# Side-chain edits in an antibody Fv designed against a HicB-like antitoxin domain

The starting design was an antibody Fv placed against a HicB-like antitoxin domain-containing protein from Eubacteriales. All structures and binding effects described here were computed, and none was measured.

Target sequence: MSLKEYMELPYSMSIIPDTVEGGFTVIFPELPGCMTCGDTIEEAVEMAMDAKKCWLEDAIEMGKKIPLP

Starting design: VH: QVQLQQSGAELVRPGTSVKISCKASGYLFQYQIYGWVKQRPGHGLEWIGDIYPYNGETNYNEKFKGKATLTADTSSSTAYMQLSSLTSEDSAVYFCATVSNAKEYWGQGTTLTVSS VL: DIQMTQSSSSFSVSLGDRTTITCKASEDISNKLAWFQQKPGNAPRLLISGASTLRTGVPSRFSGSGSGKDYTLSITSLQTEDVATYYCQQVYTEDSTFGGGTKLEIK

Computed backbone of the complex, before any changes:
């Protein structure tokens, strides 16, 4: 399965307010260690799509098993 | 940035159990997988298993089923490995490790000595 | 179980020389191979993933090659900081396995 195909899969996203440092953290629970943050929800979500791409690229390069949603 | 701090060296007798800790610095402990590796002189490295604290899911190397039990405590940001029924074969350095945003982080290692 | 064999347990090389470390799998692992460096008293460091992909921050004098069952880590222009033990790891199966390690020493 290619990066393009993985990027189209419906992985869950959680948006978590950071009450200590402010802003928002976005994580993909099905992609462990895939996370980002931003000052606004919009910014954090935009950055999260790039983080998802980077996570999937690394997993493909390392030959790791990639979870399906 | 993630830092992993492991508990100190252990000297224990055969037949007992030990619990090694791996404390993570960071806000998002539960959303990373924590793996454990055994290293003995002359035997290289052996993967033991891993845990995803978010859902408690564990994966074990078949050789370590019944020997190792992996747990996690999100409130203290700490992953644990318990080793049971200790023998001299369990004497080793044990490492915890995780990956965050495609970068690996390792603990400093915990030396376990099982002596009669 | 897939066995990973590093035929040399140690050997000595001169500074500035090119050296290679080999790793043989008991089965075809489809390039699902990693190389680690470990210096005494330290945790392992991932150098190469996917048999040939150099990890960020790893000097370009390191390279990986191979396919099927046979894999090689190459170090060109050996430096003093490259004195270490090198492990291969197959990640083709969930019960991933490591080679026994190859220790590089300076002549």
């Amino acid at each position: 399965m290619s990066l393009k195909e993985y990027m189209e899969l419906p992985y869950s996203m959680s948006i978590i307010p950071d009450t200590v440092e402010g802003g928002f953290t976005v994580i993909f629970p099905e992609l462990p260690g895939c996370m980002t943050c931003g000052d606004t929800i919009e910014e954090a979500v935009e950055m999260a799509m790039d983080a998802k791409k980077c996570w999937l690229e690394d997993a493909i390069e390392m030959g790791k098993k990639i979870p399906l949603p | 940035q993630v830092q992993l701090q492991q508990s100190g060296a252990e000297l224990v007798r055969p037949g007992t159990s030990v619990k090694i800790s791996c404390k993570a610095s960071g806000y998002l402990f539960q959303y990373q997988i924590y793996g454990w590796v055994k290293q003995r002189p002359g035997h290289g490295l052996e993967w033991i298993g891993d845990i995803y604290p978010y859902n408690g899911e564990t994966n074990y190397n078949e050789k370590f089923k019944g020997k190792a039990t992996l747990t996690a405590d999100t409130s203290s940001s700490t992953a644990y490995m318990q080793l049971s029924s200790l023998t001299s074969e369990d004497s080793a350095v044990y490492f915890c490790a995780t990956v965050s945003n495609a970068k690996e982080y390792w603990g400093q290692g915990t030396t376990l000595t099982v002596s009669s | 179980d897939i066995q990973m064999t590093q035929s040399s347990s140690s050997f000595s090389v001169s500074l500035g020389d090119r050296t290679t470390i080999t790793c043989k799998a008991s089965e075809d692992i489809s390039n699902k191979l990693a190389w680690f460096q470990q210096k005494p008293g330290n945790a392992p460091r991932l150098l190469i993933s996917g048999a040939s992909t150099l990890r960020t921050g790893v000097p370009s004098r390191f390279s990986g090659s191979g396919s099927g069952k046979d894999y090689t880590l190459s170090i060109t222009s050996l430096q003093t900081e490259d004195v270490a033990t090198y492990y291969c790891q197959q990640v083709y199966t969930e019960d991933s396995t490591f080679g026994g390690g190859t220790k590089l020493e300076i002549k």

Residues are numbered sequentially along each chain, and those not marked heavy or light belong to the target.

Heavy Leu28, Tyr31 and Gln32 covered strand residues Ile16, Thr25, Ile27 and Met35, while heavy Ile33, Tyr52 and Tyr54 met the loop containing Pro29 and Pro32. Heavy Tyr31, Tyr52 and Asn101 made hydrogen bonds to the target's backbone. Along a helix, heavy Ala102 and light Arg55 met Asp58, light Thr53 touched Glu61, and light Lys32 reached Gly63 just beyond.

## 1. Heavy Y52W and light R55H

With heavy Y52W and light R55H, the complex was predicted to be less stable than the starting one, and both edits were dropped. Heavy Tyr52 had lain against Pro29 and Pro32, hydrogen-bonding to the Pro29 backbone, and light Arg55 had formed a salt bridge with Asp58. The variant could not be placed reliably. Tryptophan's bulk or histidine's weaker charge could have been responsible.

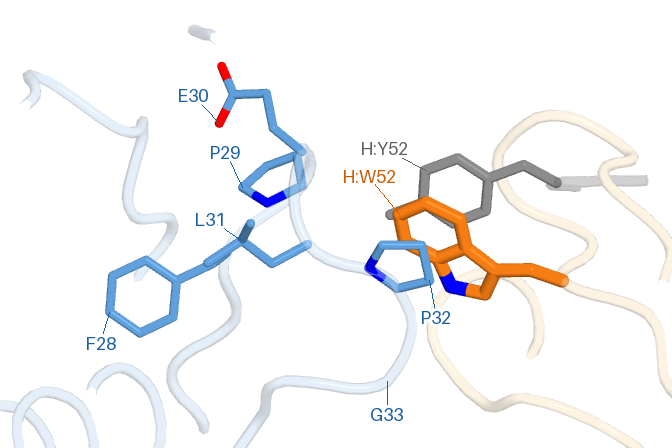
Heavy Y52W near Pro29 and Pro32, with the old side chain gray, the new one orange and target residues blue. Throughout, dashed lines are the polar contacts of just the one model drawn; the discussion ignores those that don't recur across predictions.

## 2. Heavy S100M

Relative to the starting design, heavy S100M seemed to favor complex formation in the model, and it was kept. In CDR-H3, serine had only grazed Gly33, whereas methionine rested against Met35. Heavy Tyr27 also gained a hydrogen bond and close contact with Thr25. The longer, nonpolar side chain probably covered hydrophobic surface that serine could not reach.

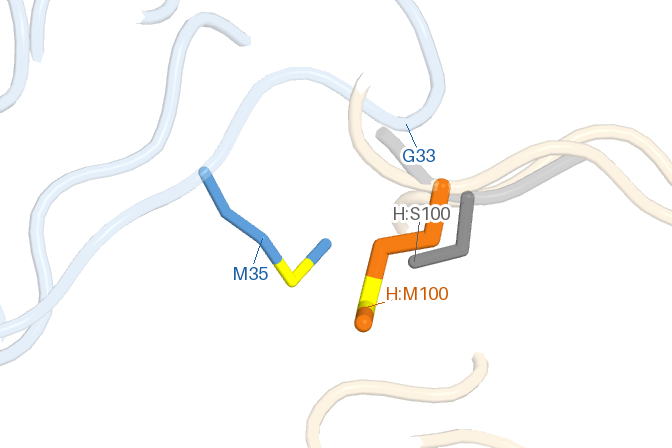
Heavy S100M beside Gly33 and Met35.

## 3. Heavy Y54L

The binder bearing heavy Y54L was expected to stick less well than the best design so far, so tyrosine stayed. Both side chains touched Pro29 from CDR-H2, and heavy Gln32 even gained contact with Gly33. These contacts did not explain the decline.

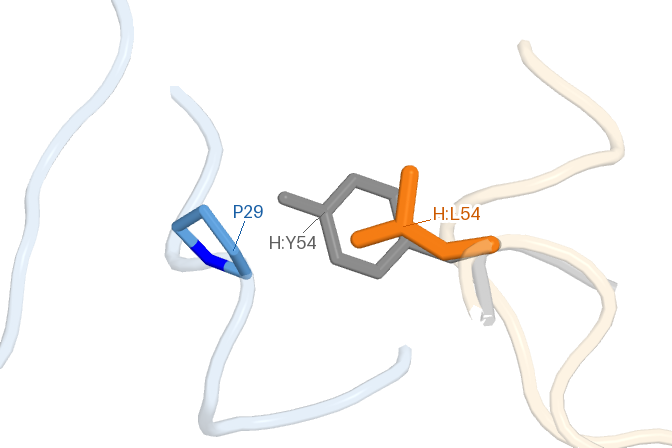
Heavy Y54L beside Pro29.

## 4. Heavy Q32R

Introducing heavy Q32R lowered the predicted stability of the complex, and the edit was discarded. Glutamine in this CDR-H1 position had rested on Met35, but arginine only brushed Gly33 and Met35. A charged group was probably a poor match for this uncharged patch.

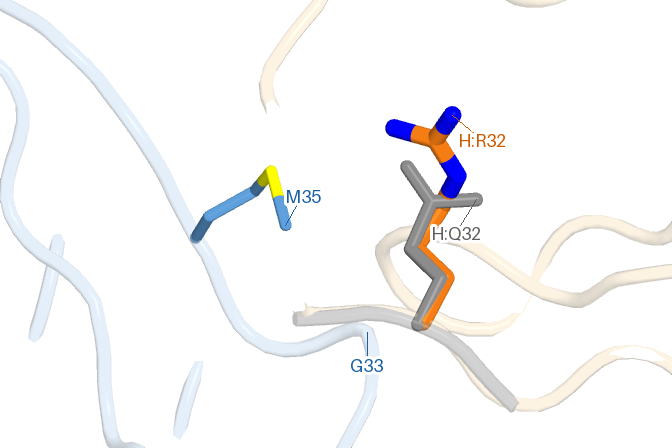
Heavy Q32R beside Gly33 and Met35.

## 5. Heavy I33L and light V91T

Together, heavy I33L and light V91T appeared to favor modelled binding, and both were carried forward. Heavy Leu33 met Pro32 as isoleucine had. In CDR-L3, light Val91 had simply leaned on Met62, whereas threonine hydrogen-bonded to its backbone, while heavy Gln32 loosened from Met35. The new bond was a plausible source of the gain, although this step could not separate the edits.

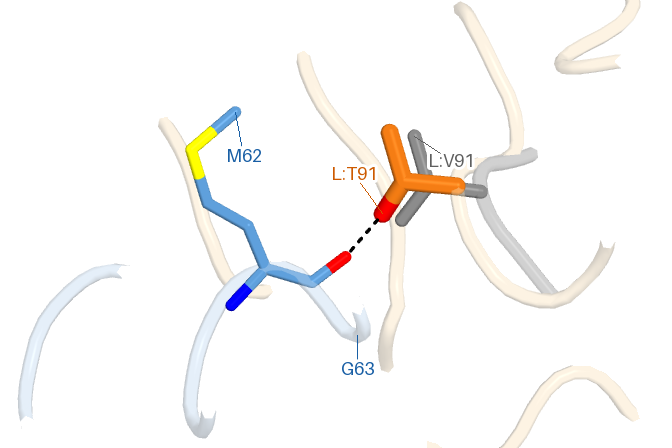
Light V91T beside Met62 and Gly63.

## 6. Heavy Y31V and heavy N101D

The binder carrying heavy Y31V and N101D was predicted to hold the target far less well, and neither edit was retained. Heavy Val31 preserved tyrosine's contact with Ile27 and its backbone bond to Gly33, and also reached Met35. Heavy Asp101, however, lost asparagine's hydrogen bonds to the Gly33 and Met35 backbone and scarcely met either residue. Aspartate lacks the amide's hydrogen donor, which may explain the loss, though removing the tyrosine ring could also have mattered.

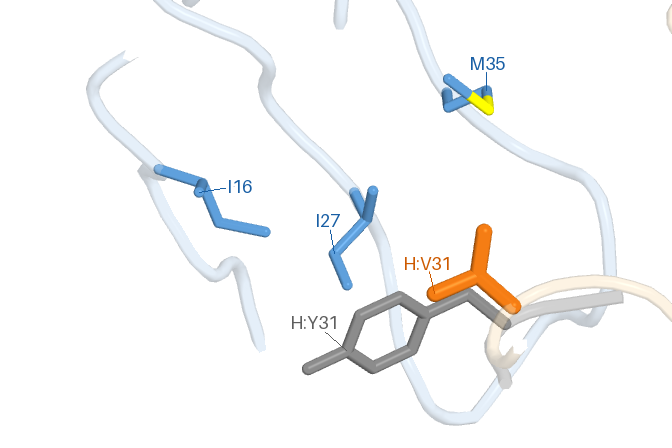
Heavy Y31V among Ile16, Ile27 and Met35.

## 7. Heavy Y52R

With heavy Y52R, the computed complex was far less stable, and tyrosine was kept. No dependable binding arrangement emerged, so arginine's contacts were unknown. A flexible, charged side chain presumably could not replace a ring that fitted against Pro29 and Pro32 while bonding to the backbone.

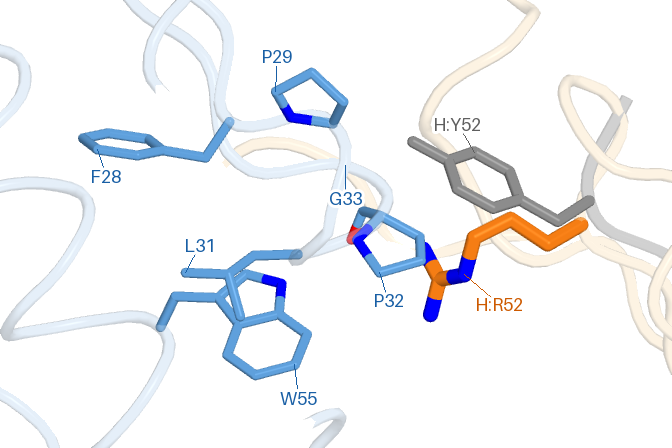
Heavy Y52R overlaid on the earlier design's pose, near Pro29, Pro32 and Trp55.

## 8. Light T91D

Compared with the best design so far, light T91D was predicted to disfavor complex formation and was set aside. Threonine's bond to the Met62 backbone vanished, and aspartate found no lasting partner. Light Lys32 also lost a bond to the Ile60 backbone, although heavy Gln32 regained Met35. A carboxylate cannot donate to a backbone carbonyl, which probably made it unsuitable here.

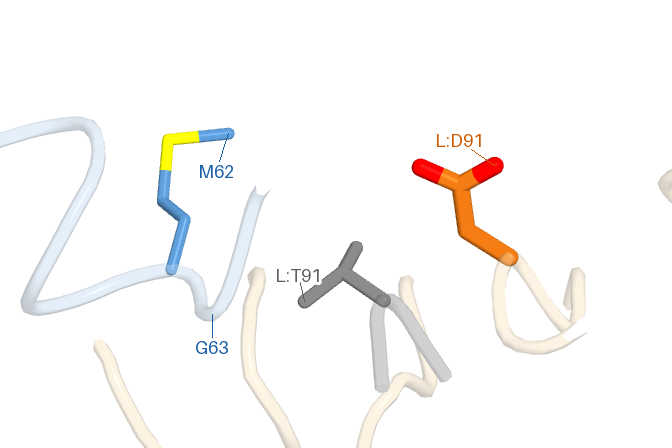
Light T91D beside Met62 and Gly63.

## 9. Heavy Q32F

The binder bearing heavy Q32F was expected to stick better, and it became the best design so far. Glutamine had by now only skimmed Gly33 and Met35, whereas phenylalanine settled against both. Glycine leaves the backbone exposed and methionine accommodates aromatic rings well, so this patch probably suited a flat, nonpolar group better than glutamine or arginine.

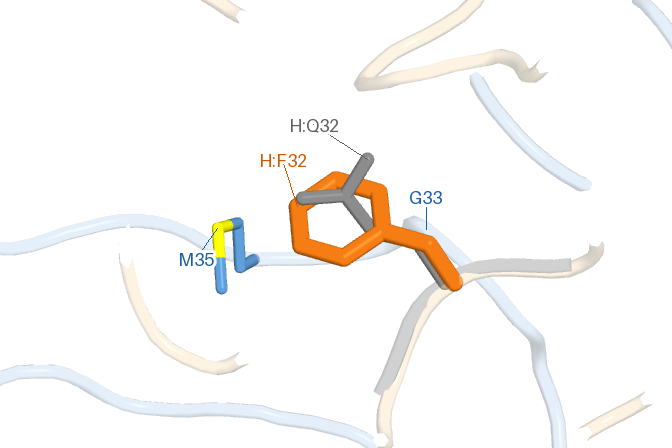
Heavy Q32F beside Gly33 and Met35.

## 10. Heavy Y52F

Once heavy Y52F was introduced, predicted stability fell, and the edit was not kept. Phenylalanine still lay against Pro29 and Pro32 but lacked the hydroxyl that had bonded to the Pro29 backbone. Light Arg55 also lost a salt bridge with Glu61. The comparison suggested that the hydroxyl contributed beyond the ring itself.

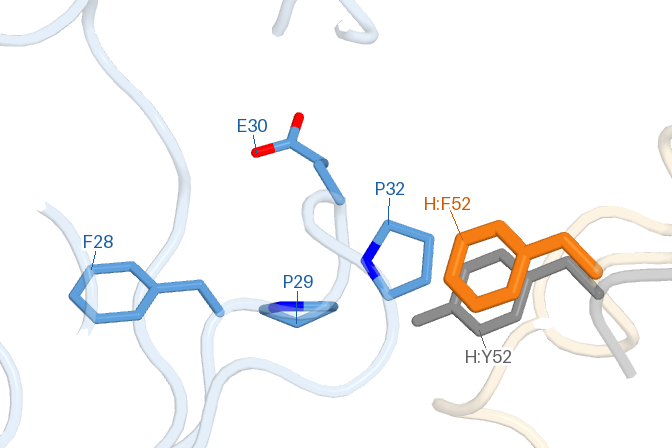
Heavy Y52F beside Phe28, Pro29, Glu30 and Pro32.

## 11. Heavy A102L and light R55K

Heavy A102L with light R55K seemed to favor the modelled complex, and both edits were adopted. Heavy Leu102 kept alanine's contact with Asp58 and extended to Cys54, one helical turn away. In CDR-L2, light Lys55 paired with Asp58 alone, whereas arginine had also reached Glu61. Added nonpolar contact may have outweighed the lost salt bridge, but neither edit was tested alone.

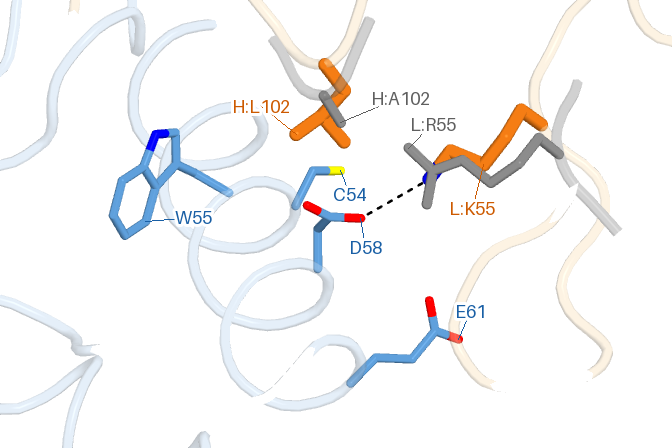
Heavy A102L and light R55K near Cys54, Trp55, Asp58 and Glu61.

## 12. Heavy E57D

The binder bearing heavy E57D was predicted to stick about as well as the best design so far, which remained unchanged. Neither acid made persistent contact from this CDR-H2 position, so shortening it probably mattered little. Heavy Tyr27 and Leu28 slipped from Thr25 and Ile16, respectively, without evident cost.

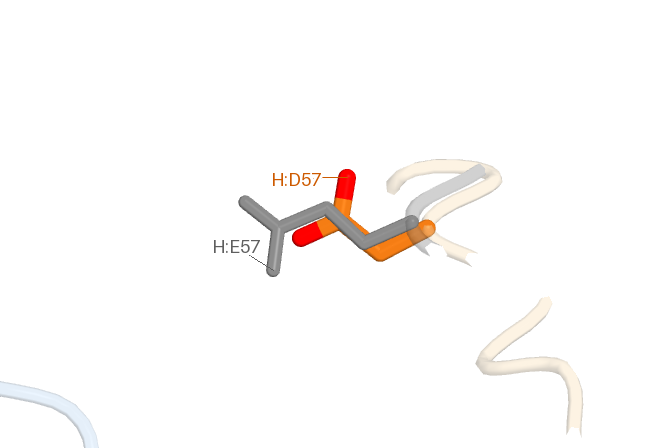
Heavy E57D, with no target residue near enough to be drawn.

## 13. Heavy Y52G

With heavy Y52G, the complex was expected to be much less stable, and the edit was rejected. Glycine gave up both the contact with Pro29 and Pro32 and the bond to the Pro29 backbone. Heavy Leu28 picked up Met35, which evidently did not compensate. The larger decline than with phenylalanine suggested that the ring mattered alongside the hydroxyl.

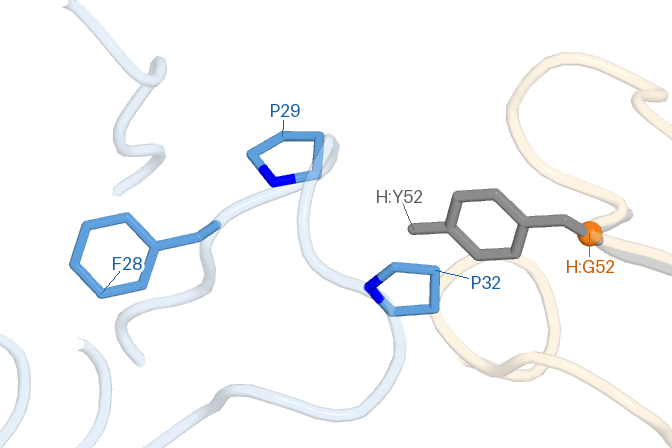
Heavy Y52G beside Phe28, Pro29 and Pro32.

## 14. Heavy Y54E and heavy N101S

Heavy Y54E and N101S together strongly disfavored complex formation in the prediction, and both were dropped. Heavy Glu54 only grazed Pro29, where tyrosine had rested. Heavy Ser101 touched Gly33 but lost asparagine's bonds to Gly33 and Met35. The binder shifted, parting heavy Tyr27 from Thr25, heavy Phe32 from Gly33 and heavy Leu102 from Cys54. As in step 6, asparagine may have been an anchor, but the accompanying edit left this uncertain.

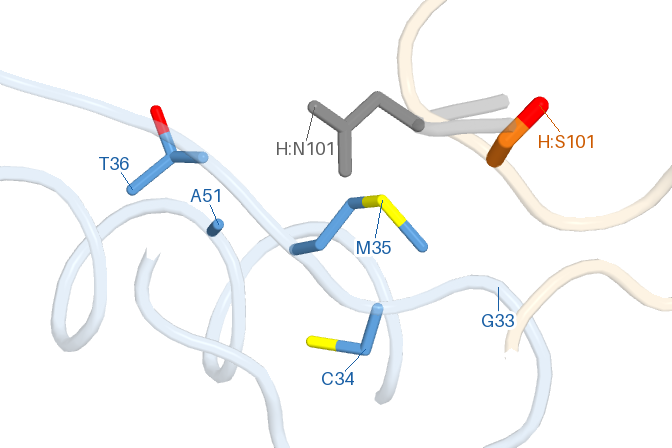
Heavy N101S near Gly33, Cys34, Met35 and Thr36.

## 15. Heavy Y54R

The binder bearing heavy Y54R was expected to bind about as well as the best design so far, and the edit was not adopted. Arginine lay against Pro29 as tyrosine had, so an aromatic ring appeared unnecessary. Its long side chain and flat tip may have covered the proline better than leucine did.

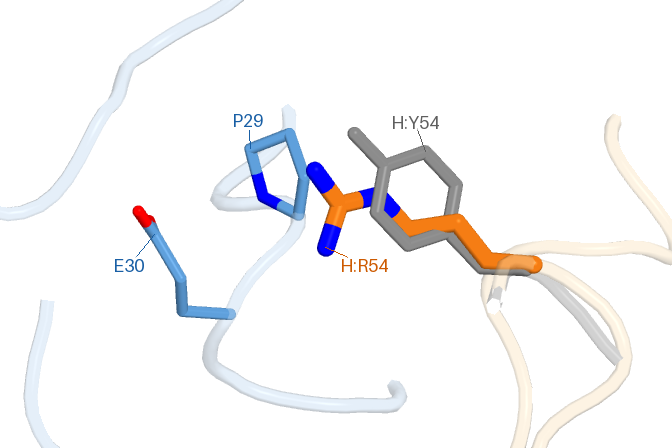
Heavy Y54R beside Pro29 and Glu30.

## 16. Heavy L102F

Introducing heavy L102F made the modelled complex far less stable, so leucine stayed. Phenylalanine kept Cys54 but exchanged Asp58 for Trp55. Heavy Leu33 left Pro32, heavy Asn101 lost its bond to the Met35 backbone, and light Ser49 lost its bond to Glu61. The rigid ring was probably too large for this space and disturbed the surrounding interface.

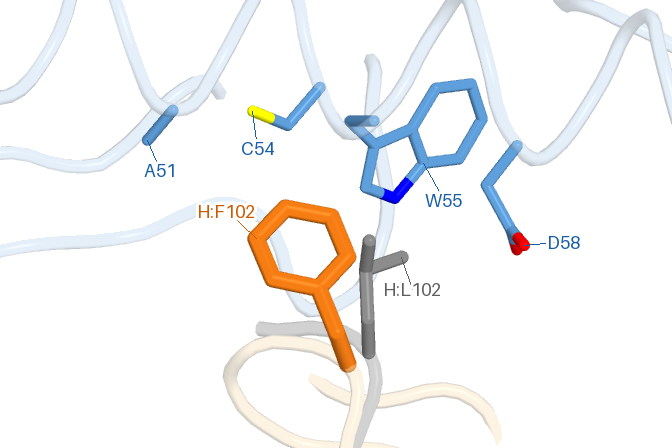
Heavy L102F among Ala51, Cys54, Trp55 and Asp58.

## 17. Light A34G

Light A34G seemed to leave predicted complex formation essentially unaffected and was not carried forward. Alanine and glycine each made only marginal contact with Met62 from CDR-L1, so the methyl group probably contributed little. Heavy Leu33 lost contact with Pro32 at no apparent cost.

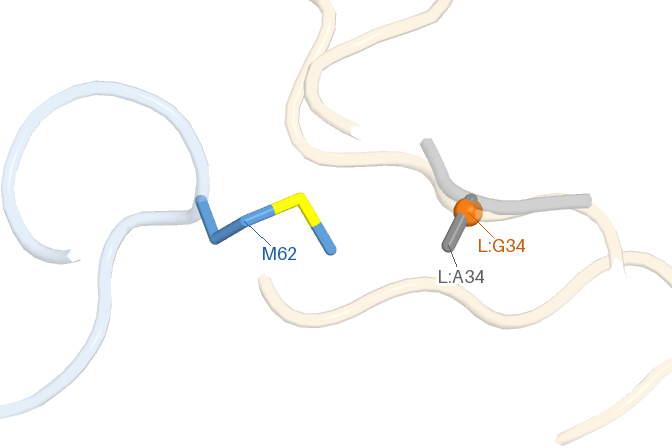
Light A34G beside Met62.

## 18. Light T91V

The binder bearing light T91V was predicted to stick less well than the best design so far, and threonine was retained. Valine still touched Met62 but could not bond to its backbone, and light Ser49 lost its bond to Glu61. Because valine and threonine are similar in shape, this reversal pointed to the hydroxyl and supported a contribution from light V91T in step 5.

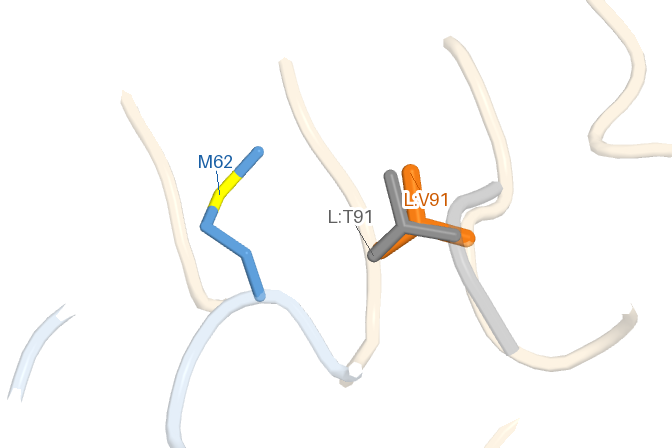
Light T91V beside Met62.

## The final design and what the target favors

The best design overall came from step 11 and carried heavy Q32F, I33L, S100M and A102L with light R55K and V91T. It was predicted to bind far better than the starting design, and its interface was modelled with confidence.

Final design: VH: QVQLQQSGAELVRPGTSVKISCKASGYLFQYFLYGWVKQRPGHGLEWIGDIYPYNGETNYNEKFKGKATLTADTSSSTAYMQLSSLTSEDSAVYFCATVMNLKEYWGQGTTLTVSS VL: DIQMTQSSSSFSVSLGDRTTITCKASEDISNKLAWFQQKPGNAPRLLISGASTLKTGVPSRFSGSGSGKDYTLSITSLQTEDVATYYCQQTYTEDSTFGGGTKLEIK

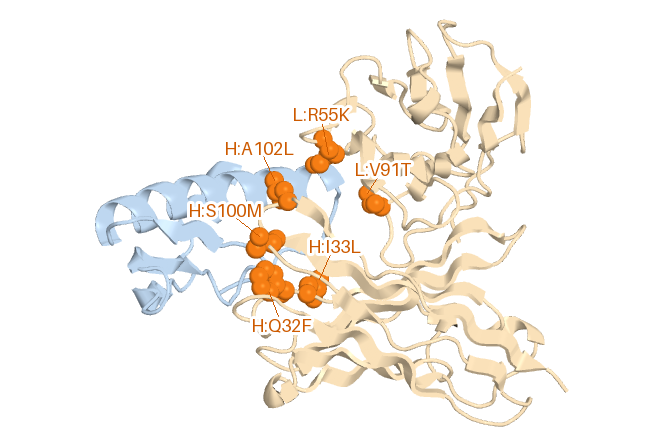
The whole final complex, with the target pale blue, the binder pale orange and side chains that differ from the start as orange spheres.

Around Gly33 and Met35, the predictions favored substantial nonpolar side chains, namely phenylalanine at heavy 32 and methionine at heavy 100. Against the helix at Cys54 and Asp58, they accommodated leucine at heavy 102 but not phenylalanine.

They also favored neutral groups able to bond to exposed backbone. Heavy 52 called for tyrosine, with its ring against Pro29 and Pro32 and its hydroxyl on the Pro29 backbone. Light 91 preferred threonine beside Met62. Heavy Asn101 appeared worth preserving for its bonds to Gly33 and Met35, although it was only ever replaced alongside another edit. Heavy Tyr31, which covered Ile27, carried the same caveat.

The favored designs kept a positive charge at light 55, opposite Asp58. Heavy 54 accepted tyrosine or arginine but fared worse with leucine, while heavy 57 and light 34 tolerated conservative edits. Above all, the predictions argued against replacing heavy Tyr52, crowding heavy 102, and putting charged groups on the Gly33–Met35 patch or an acid against the Met62 backbone.